# Nanobody design against a Mesorhizobium tetratricopeptide repeat protein

The target is a tetratricopeptide repeat protein from an unclassified Mesorhizobium, possibly a single domain of it.

Target sequence: NRGIAWSAKHEYDLAIADDDQAIDLDPENAKAYYNRALAWANKGDNDRAIADYNQAISLDPKYSDSYSGRGLMWARKQELDRAIADYDQAIGLNANHAIAYHNRGLAWFGKGEPDRAIADLDRSIVLDPKDA

Starting nanobody, numbered sequentially along the chain like the target: QVQLVESGGGLVQAGGSLRLSCTASGRTSSIHFMAWFRQAPGKERDRVSAIMLGRNLTWYHDSVKGRFTISRDNAKNTVYLQMNSLKPEDTAVYYCAALTADGSPVGEFKYYWGQGTQVTVSS

Structure prediction before any mutation:
């Protein structure tokens, strides 16, 4: 277990290094910031992930996955209203964003709004083709 | 990766009770949420009740509120559906479902489904 956890963290560190290089070569590479945010999120550094998602959004404000990812970071920090606002944005940009519906549903559960939560979770089931 | 086994279905007269159980096995640590669905002949599968395991927050479809209770065995990956005051319209195959997620921003959530247990309510 410890070796598996070490291997995963090493993989994320390598990903961050690659993204650092991509940003050095092109500081307006929105995808590189998005990818580095993912790596920070997977390492559990929610604040660095948010900073990189912010930059990705600034450079590409129509990329729905950046909002969905930032929303999850807010949810981990128990900032559920901010999380839902980001999930709303992701869904507004991509009405079929199954992960954003799923995560917004969990956020509504966390706020004690189970009817809204179930509506979102039901939508995520419809959008996941494996559930048909 | 997750296997769900339902039990407790059967034939019961209207007004009677049944208790369904669903036991999860395999990679159960990733389960956040469990639910009961039902599917009557010729109808879509509908959510009946749900429970968020970490907080024991529950949800019930309006048609079963006050009659059905979802609960969890504290020590196990088992949820129950206590069904009281059963009506012929409750007749359906009841499915247990478990929702997993890996916690990653791009990680996939996945629903796992049991094979179902028949509940038949006769007048």
């Amino acid at each position: 277990n410890r070796g598996i956890a070490w291997s995963a963290k090493h993989e994320y560190d390598l990903a961050i290094a690659d993204d650092d290089q991509a940003i050095d070569l092109d500081p307006e590479n929105a995808k590189a910031y998005y990818n580095r945010a993912l790596a920070w999120a997977n390492k559990g550094d929610n604040d660095r992930a948010i900073a990189d998602y912010n930059q990705a959004i600034s450079l590409d404000p129509k990329y729905s996955d950046s909002y969905s990812g930032r929303g999850l970071m807010w949810a981990r920090k128990q900032e559920l209203d901010r999380a839902i606002a980001d999930y709303d944005q992701a869904i507004g940009l991509n009405a079929n964003h199954a992960i954003a519906y799923h995560n917004r549903g969990l956020a509504w559960f966390g706020k004690g709004e189970p009817d809204r939560a179930i509506a979102d979770l039901d939508r995520s089931i419809v959008l996941d083709p494996k559930d048909a | 990766q997750v296997q769900l086994v339902e039990s407790g279905g059967g034939l019961v007269q209207a007004g009677g009770s049944l208790r369904l159980s669903c036991t999860a096995s395999g990679r159960t640590s990733s389960i956040h949420f469990m639910a009961w669905f039902r599917q009557a002949p010729g109808k879509e599968r509908d959510r009946v009740s749900a429970i968020m395991l970490g907080r024991n927050l529950t949800w019930y479809h309006d048609s079963v509120k006050g009659r059905f209770t979802i609960s969890r065995d504290n020590a196990k990956n088992t949820v129950y559906l206590q069904m009281n005051s059963l009506k012929p319209e409750d007749t359906a195959v009841y499915y247990c479902a478990a929702l997993t997620a890996d916690g990653s921003p791009v990680g996939e959530f996945k629903y796992y489904w049991g094979q179902g247990t028949q509940v038949t309510v006769s007048s």

Nothing here was measured: every structure and every effect on binding is a model's prediction.

## Trial 1

With p.Phe33His in CDR1 and p.Gly103Tyr in CDR3, the nanobody is a better predicted binder than the start and becomes the running best. His33 keeps contact with target Phe109 but gives up target Ile118 and Leu121, while neighbouring His32 settles against target Leu106 and Phe109. Tyr103 preserves glycine's backbone hydrogen bond to target Arg76 and adds a ring that lies against that arginine and target Leu72. The added surface may help, though neither mutation is tested alone.

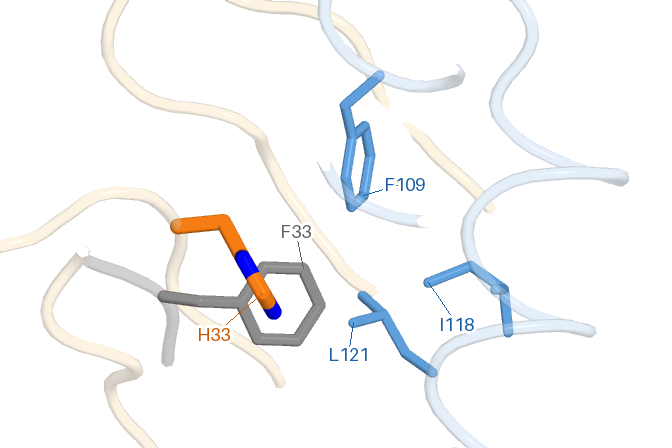
The p.Phe33His mutation beside target Phe109, Ile118 and Leu121, with the old side chain gray, the new one orange and target residues blue. These views use one predicted model apiece and draw its polar contacts as dashes; the text follows the consensus of the predictions, so the two can differ.

## Trial 2

The single CDR3 mutation p.Phe109Pro is predicted to weaken binding and is not kept. The binder's phenylalanine reaches target Ile99, His102 and Asp131, whereas the compact proline reaches only His102. Binder Glu108 also ends up near target Asp128, bringing two negative charges together. Lost surface, repulsion or both could account for the drop.

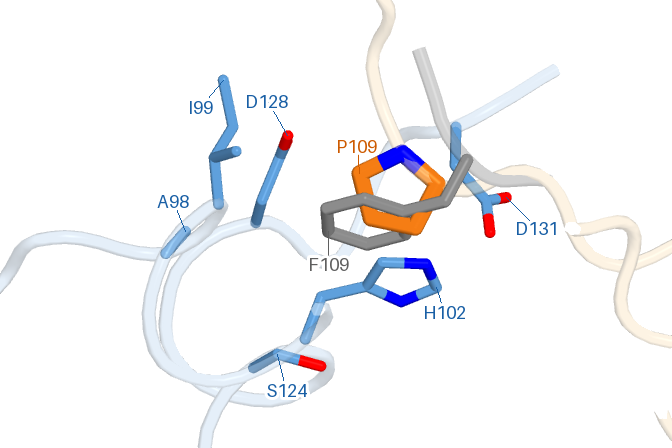
The p.Phe109Pro site with target Ala98, Ile99, His102, Ser124, Asp128 and Asp131.

## Trial 3

Combining p.Met52Glu in CDR2 with p.Tyr103Trp and p.Tyr111Leu in CDR3 gives a large predicted loss, so the running best stands. Beforehand, Met52 rests on target Phe109, Tyr103 on target Leu72 and Arg76, and Tyr111 on target Ile125. The mutant cannot be placed reliably on the target, leaving no new contacts to interpret. A charge beside a hydrophobic ring could be costly, but any of these mutations may be responsible.

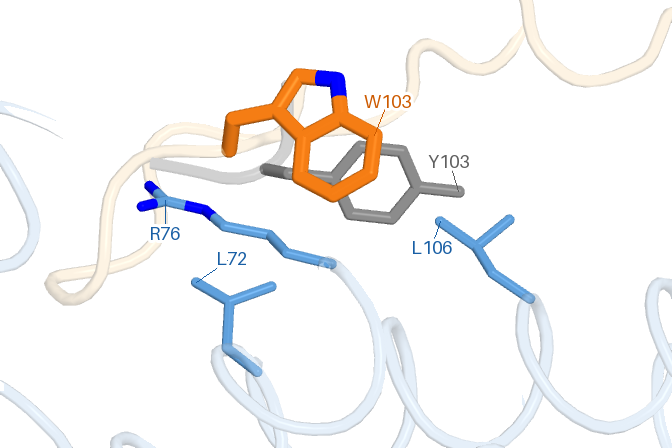
The p.Tyr103Trp site with target Leu72, Arg76 and Leu106.

## Trial 4

Computed binding goes down with p.His32Met and p.His33Phe in CDR1 plus p.Leu99Met in CDR3, and all three are dropped. Met32 only grazes target Leu106, where histidine meets both Leu106 and Phe109. The restored Phe33 trades target Phe109 for Leu106 and Leu121, and Met99 adds target Leu106 to its contact with target His102. Further away, binder Tyr103 loses target Leu72 and binder Pro105 loses target Ala41. Crowding around Leu106 may be paid for elsewhere along the interface.

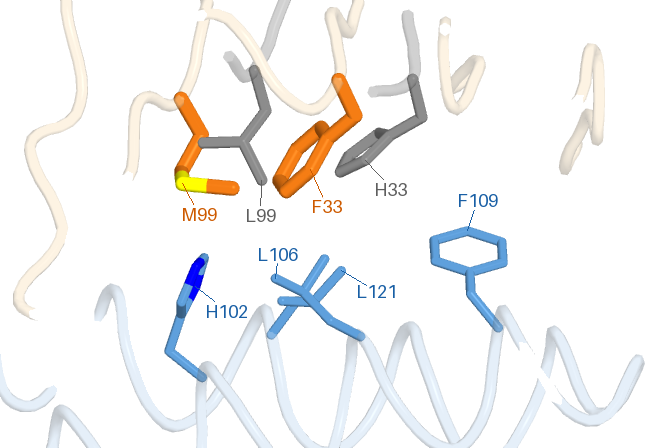
The p.His33Phe and p.Leu99Met sites with target His102, Leu106, Phe109 and Leu121.

## Trial 5

The set of p.Leu57Val in CDR2 and p.Glu108Ser and p.Phe109Pro in CDR3 is predicted to strengthen binding, making a new running best. Val57 retains target Gly112 and Pro114 and adds target Phe109, which binder Ala50 now touches too. Ser108 hydrogen-bonds to target Asp128, where glutamate has no stable partner. Pro109 again contacts only target His102.

Since the proline is unfavourable alone in trial 2, its companions apparently compensate. Removing the negative charge near Asp128 is a plausible reason, although Val57 could contribute as well.

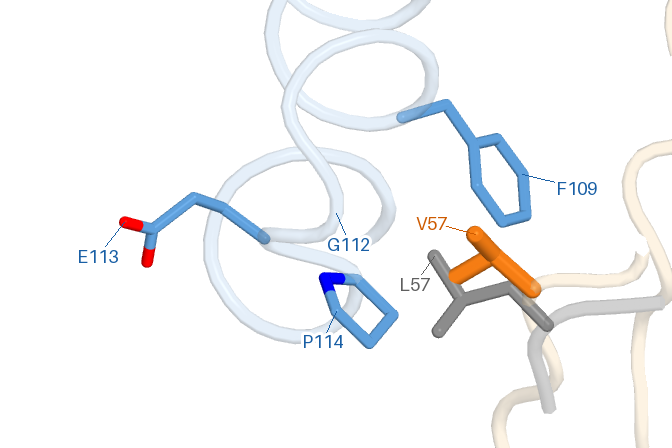
The p.Leu57Val site with target Phe109, Gly112, Glu113 and Pro114.

## Trial 6

A variant carrying p.His32Ala in CDR1 and p.Tyr103Glu and p.Pro105Gly in CDR3 is a poorer predicted binder and is set aside. Ala32 keeps target Leu106 but loses target Phe109. Glu103 holds the backbone hydrogen bond to target Arg76 without tyrosine's ring contacts. Gly105 exchanges proline's contacts with target Leu38, Asn42 and Leu72 for a backbone hydrogen bond to target Ser68. Glycine covers less surface and loosens a loop, which could matter here, but its effect is not isolated.

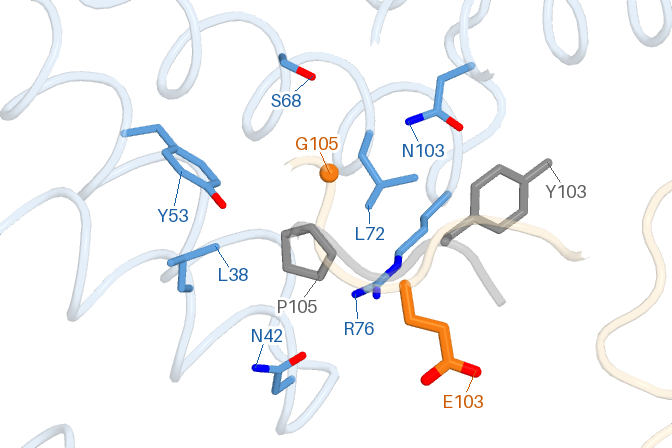
The p.Pro105Gly and p.Tyr103Glu sites with target Leu38, Asn42, Tyr53, Ser68, Leu72, Arg76 and Asn103.

## Trial 7

Together, p.His33Val in CDR1, p.Arg55Asn in CDR2 and p.Asp102Leu in CDR3 bring a predicted gain and are carried forward. Val33 takes over histidine's contact with target Phe109. The shorter Asn55 hydrogen-bonds to the backbone of target Phe109, where arginine reaches that of Gly110. Neither residue at binder position 102 has a persistent partner. Meanwhile binder His32 loses target Phe109 and binder Tyr103 lets go of target Arg76, so the contacts do not readily explain the gain.

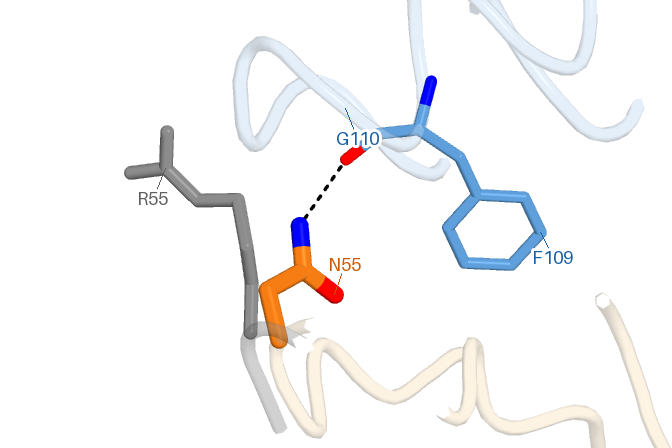
The p.Arg55Asn site with target Phe109 and Gly110.

## Trial 8

With p.Ala50Thr and p.Asn55Tyr in CDR2 and p.Tyr103Phe in CDR3, the nanobody is predicted to bind worse, and the running best is unchanged. Thr50 adds target Ile118 to its contact with target Phe109. Tyr55 leans on target Gly110 but forfeits the backbone hydrogen bond, and binder Val57 loses target Gly112. Phe103 merely brushes target Asn42 and Arg76, whereas tyrosine sits against target His102. One possibility is that bulkier CDR2 residues fit poorly around this helix end.

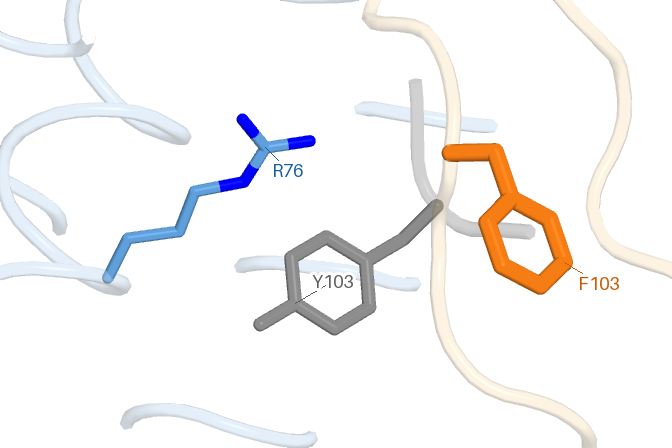
The p.Tyr103Phe site with target Arg76, the old binder laid onto the new pose.

## Trial 9

On its own, p.Tyr103Glu in CDR3 makes computed binding go up, and this becomes the running best. Position 103 leaves target His102 and regains the backbone hydrogen bond to target Arg76. Along the loop, Ser104 gains a hydrogen bond to target Asn42, and Pro105 gains contact with target Ala41 and Leu72.

Glutamate's charge should suit a nearby arginine, but no salt bridge appears, so the benefit may come from reseating the loop. The same mutation is part of the predicted loss in trial 6, with different companions and a different background.

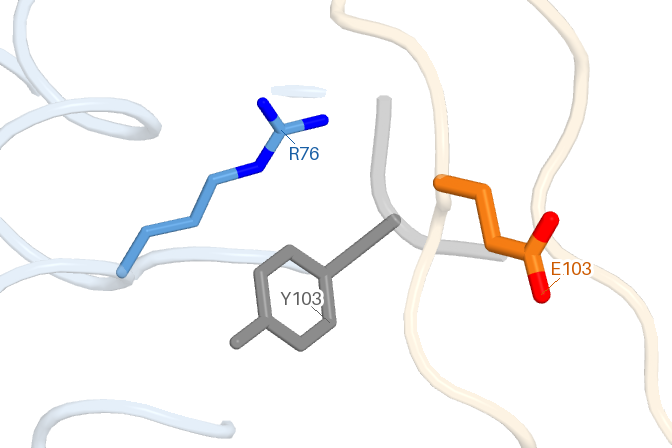
The p.Tyr103Glu site with target Arg76, the old binder overlaid on the new pose.

## Trial 10

Pairing p.Gly54Ser in CDR2 with p.Ser104Ala in CDR3 produces a predicted loss, and neither is retained. Position 54 has no lasting target contact before or after. Ala104 lacks the hydroxyl that bonds to target Asn42 and only skims target Asn42, Leu72 and Arg76. The missing bond is the visible change, but replacing a glycine can also restrict a loop's shape without altering any contact.

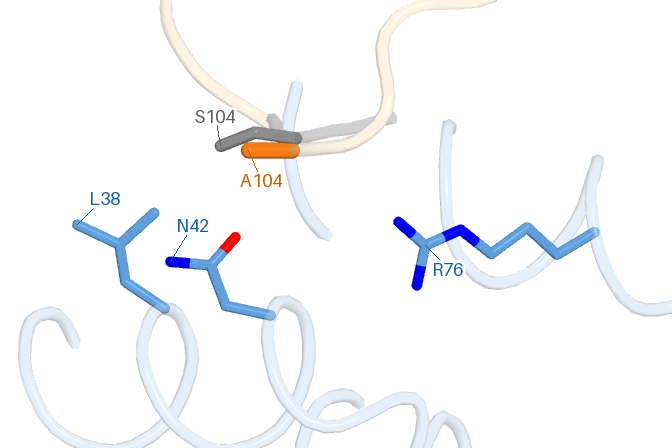
The p.Ser104Ala site with target Leu38, Asn42 and Arg76.

## Trial 11

Computed binding goes down sharply with p.Met52Val and p.Thr58Ile in CDR2 and p.Ser108Asn in CDR3, so they are discarded. Val52 keeps target Phe109 but loses Gly110, and binder Ala50 slips off target Phe109. Position 58 remains at the fringe of target Pro114. Asn108 touches target Asp128 without serine's hydrogen bond. Two new beta-branched side chains might distort CDR2, but these modest contact changes do not explain so large a drop.

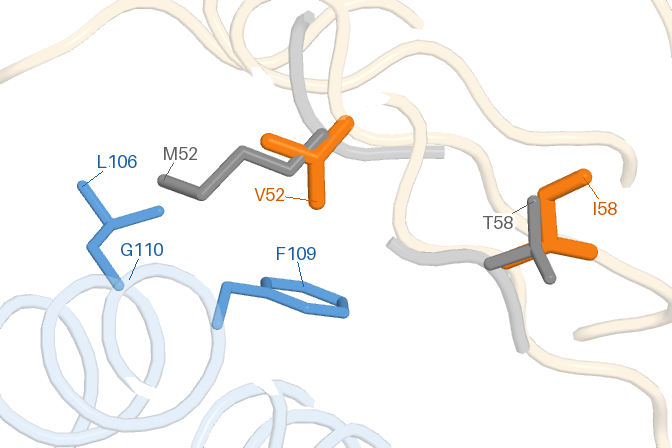
The p.Met52Val and p.Thr58Ile sites with target Leu106, Phe109 and Gly110.

## Trial 12

The CDR3 mutation p.Ser108Tyr leaves predicted binding about the same and is not adopted. Tyrosine gives up the hydrogen bond to target Asp128 and lies against target Pro129 instead. That bond therefore seems replaceable. Serine and tyrosine are both uncharged, which fits the idea that removing glutamate's charge helps in trial 5.

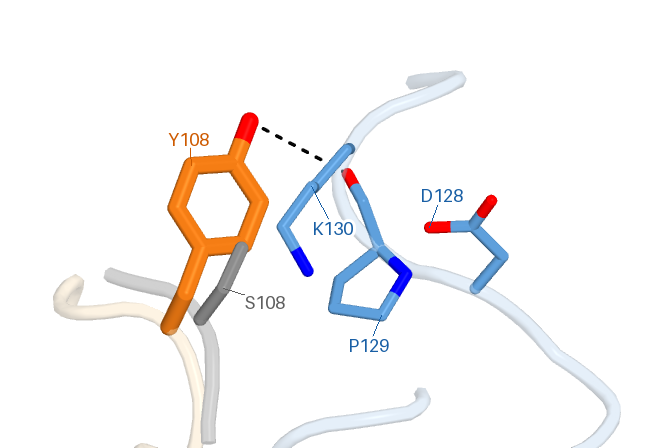
The p.Ser108Tyr site with target Asp128, Pro129 and Lys130.

## Trial 13

Three CDR3 mutations, p.Leu99Ala, p.Ser104Ala and p.Lys110Gln, make little difference to computed binding, and the running best stays. Ala99 loses target Leu121 and hardly reaches target His102. Ala104 again lacks the bond to target Asn42, while binder Pro105 and Val106 lose hydrophobic contacts.

In exchange, Gln110 meets target His102, where lysine has no regular partner. Binder Tyr111 and the backbone of Thr100 engage that histidine too, and binder Trp113 reaches target Asp131. These gains may offset the losses, so trial 10 cannot be read as showing that Ser104 is indispensable.

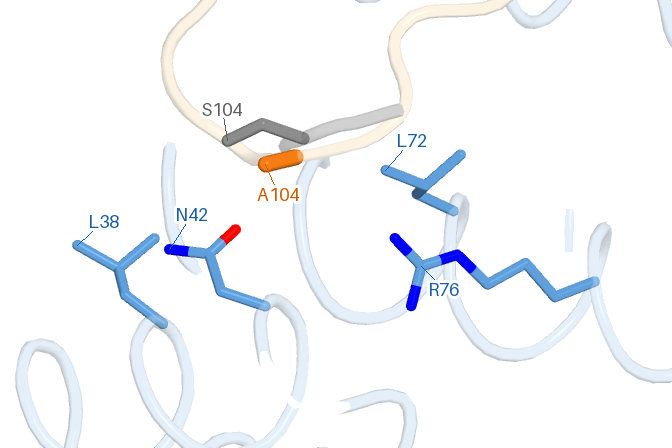
The p.Ser104Ala site with target Leu38, Asn42, Leu72 and Arg76.

## Trial 14

Introducing p.Ala50Ser in CDR2 with p.Leu102Phe and p.Tyr111Gly in CDR3 is predicted to weaken binding, and the set is dropped. Ser50 still touches target Phe109. Phe102 contacts target Ile99, whereas leucine in the running best meets target His102. Gly111 has no side chain to cover target Ile125.

Binder Glu103 swaps its backbone bond for a salt bridge with target Arg76, Ser104 loses target Asn42, and Pro105 shifts from target Ala41 toward Ser68 and Gly69. The new salt bridge is evidently not enough to offset the other changes.

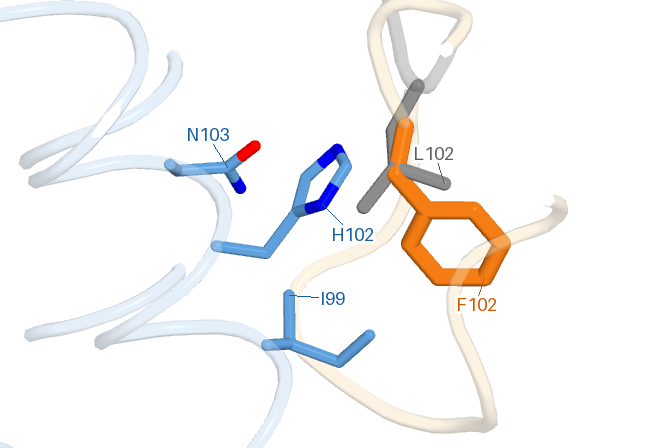
The p.Leu102Phe site with target Ile99, His102 and Asn103.

## Trial 15

Predicted binding is roughly unchanged by p.Met52Asn and p.Trp59Tyr in CDR2 plus p.Leu99Gln in CDR3, so none is carried forward. Asn52 keeps target Phe109 but not Gly110. Tyr59 retains target Ile118, losing tryptophan's contact with target Pro114 and its hydrogen bond to target Asp115. Gln99 holds target Leu121 but releases target His102, as does binder Leu102. New hydrogen bonds to that histidine from binder Tyr111 and the Thr100 backbone, plus contact between binder Pro109 and target Ile99, may compensate.

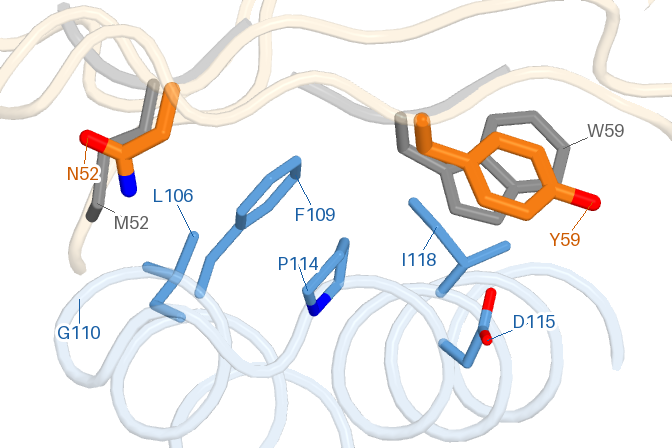
The p.Trp59Tyr and p.Met52Asn sites with target Leu106, Phe109, Gly110, Pro114, Asp115 and Ile118.

## Trial 16

Computed binding holds about level with p.Val106Ser in CDR3, and valine stays. Valine rests against target Leu38, while serine makes only glancing contact with target Leu38 and Ile99. Because a small polar residue does about as well, this hydrophobic contact probably contributes little.

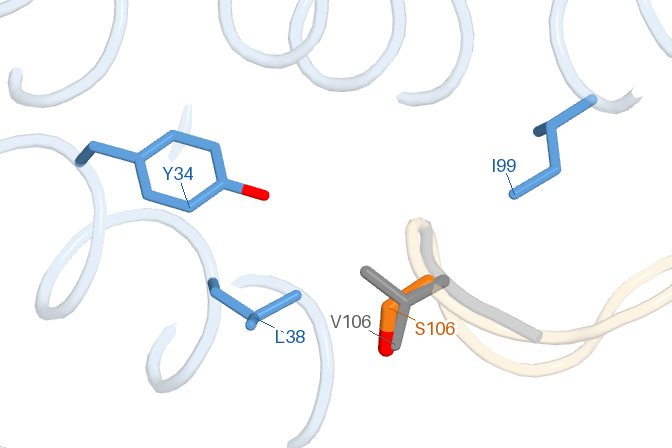
The p.Val106Ser site with target Tyr34, Leu38 and Ile99.

## Trial 17

The CDR2 mutations p.Ala50Ser, p.Val57Ile and p.Trp59Leu make a much poorer predicted binder and are not kept. In the running best, these positions together cover target Phe109, Gly112, Pro114, Asp115 and Ile118. No trustworthy arrangement emerges for the mutant complex. Ser50 still allows one in trial 14, as does Tyr59 in trial 15, so losing the aromatic ring at position 59 is a reasonable suspect. Ile57, or the combination, could also be the cause.

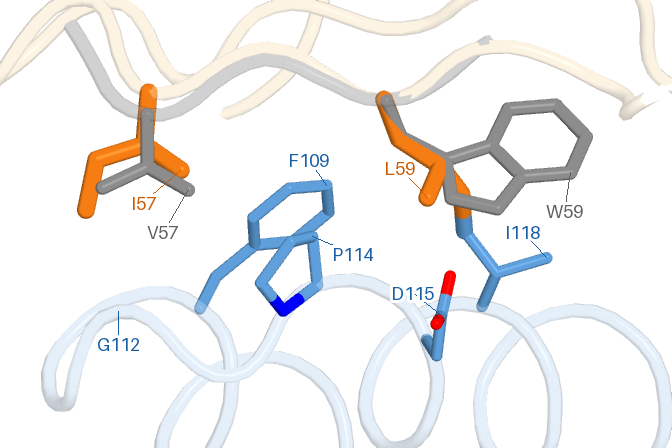
The p.Trp59Leu and p.Val57Ile sites with target Phe109, Gly112, Pro114, Asp115 and Ile118.

## The final design and what the target wants

The overall best is the design from trial 9, a far better predicted binder than the start, with a confidently modelled interface. It carries p.Phe33Val, p.Arg55Asn, p.Leu57Val, p.Asp102Leu, p.Gly103Glu, p.Glu108Ser and p.Phe109Pro.

Final sequence: QVQLVESGGGLVQAGGSLRLSCTASGRTSSIHVMAWFRQAPGKERDRVSAIMLGNNVTWYHDSVKGRFTISRDNAKNTVYLQMNSLKPEDTAVYYCAALTALESPVGSPKYYWGQGTQVTVSS

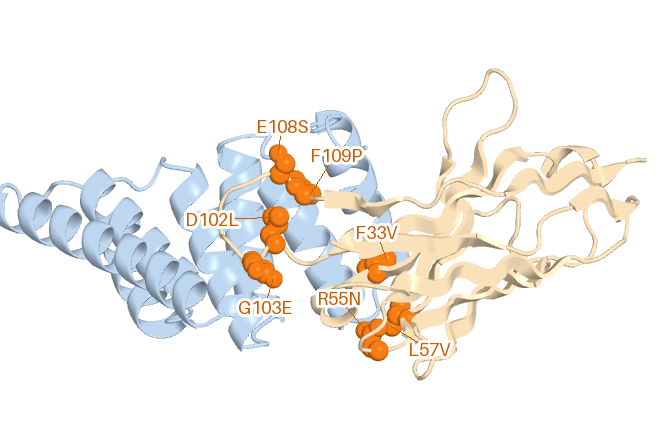
The whole final complex, with the target pale blue, the binder pale orange and side chains that differ from the start as orange spheres.

The predictions favour a close, largely hydrophobic fit around target Phe109, supplied by binder Val33, Ala50, Met52 and Val57, with Asn55 bonding to the adjacent target backbone. They favour an aromatic residue at binder position 59 over target Ile118, with tryptophan also bonding to target Asp115. Framework Arg47 forms a salt bridge with target Asp122, but its contribution is untested.

In CDR3, the favoured arrangement has the Glu103 backbone bonded to target Arg76, Ser104 bonded to target Asn42, and Pro105 against target Leu38, Ala41 and Leu72. Binder Leu99, Leu102 and Pro109 surround target His102, and Tyr111 covers target Ile125. Position 106 tolerates serine, and position 108 accepts serine or tyrosine.

The predictions argue against an acidic residue at binder position 108 alongside Pro109, near target Asp128. They also counsel caution with glycine at 105 or 111, loss of the ring at 59 or 111, and glutamate or valine at 52, although each appears only in combination with other mutations. Overall, they favour keeping CDR2 and CDR3 seated together over adding any one attractive contact.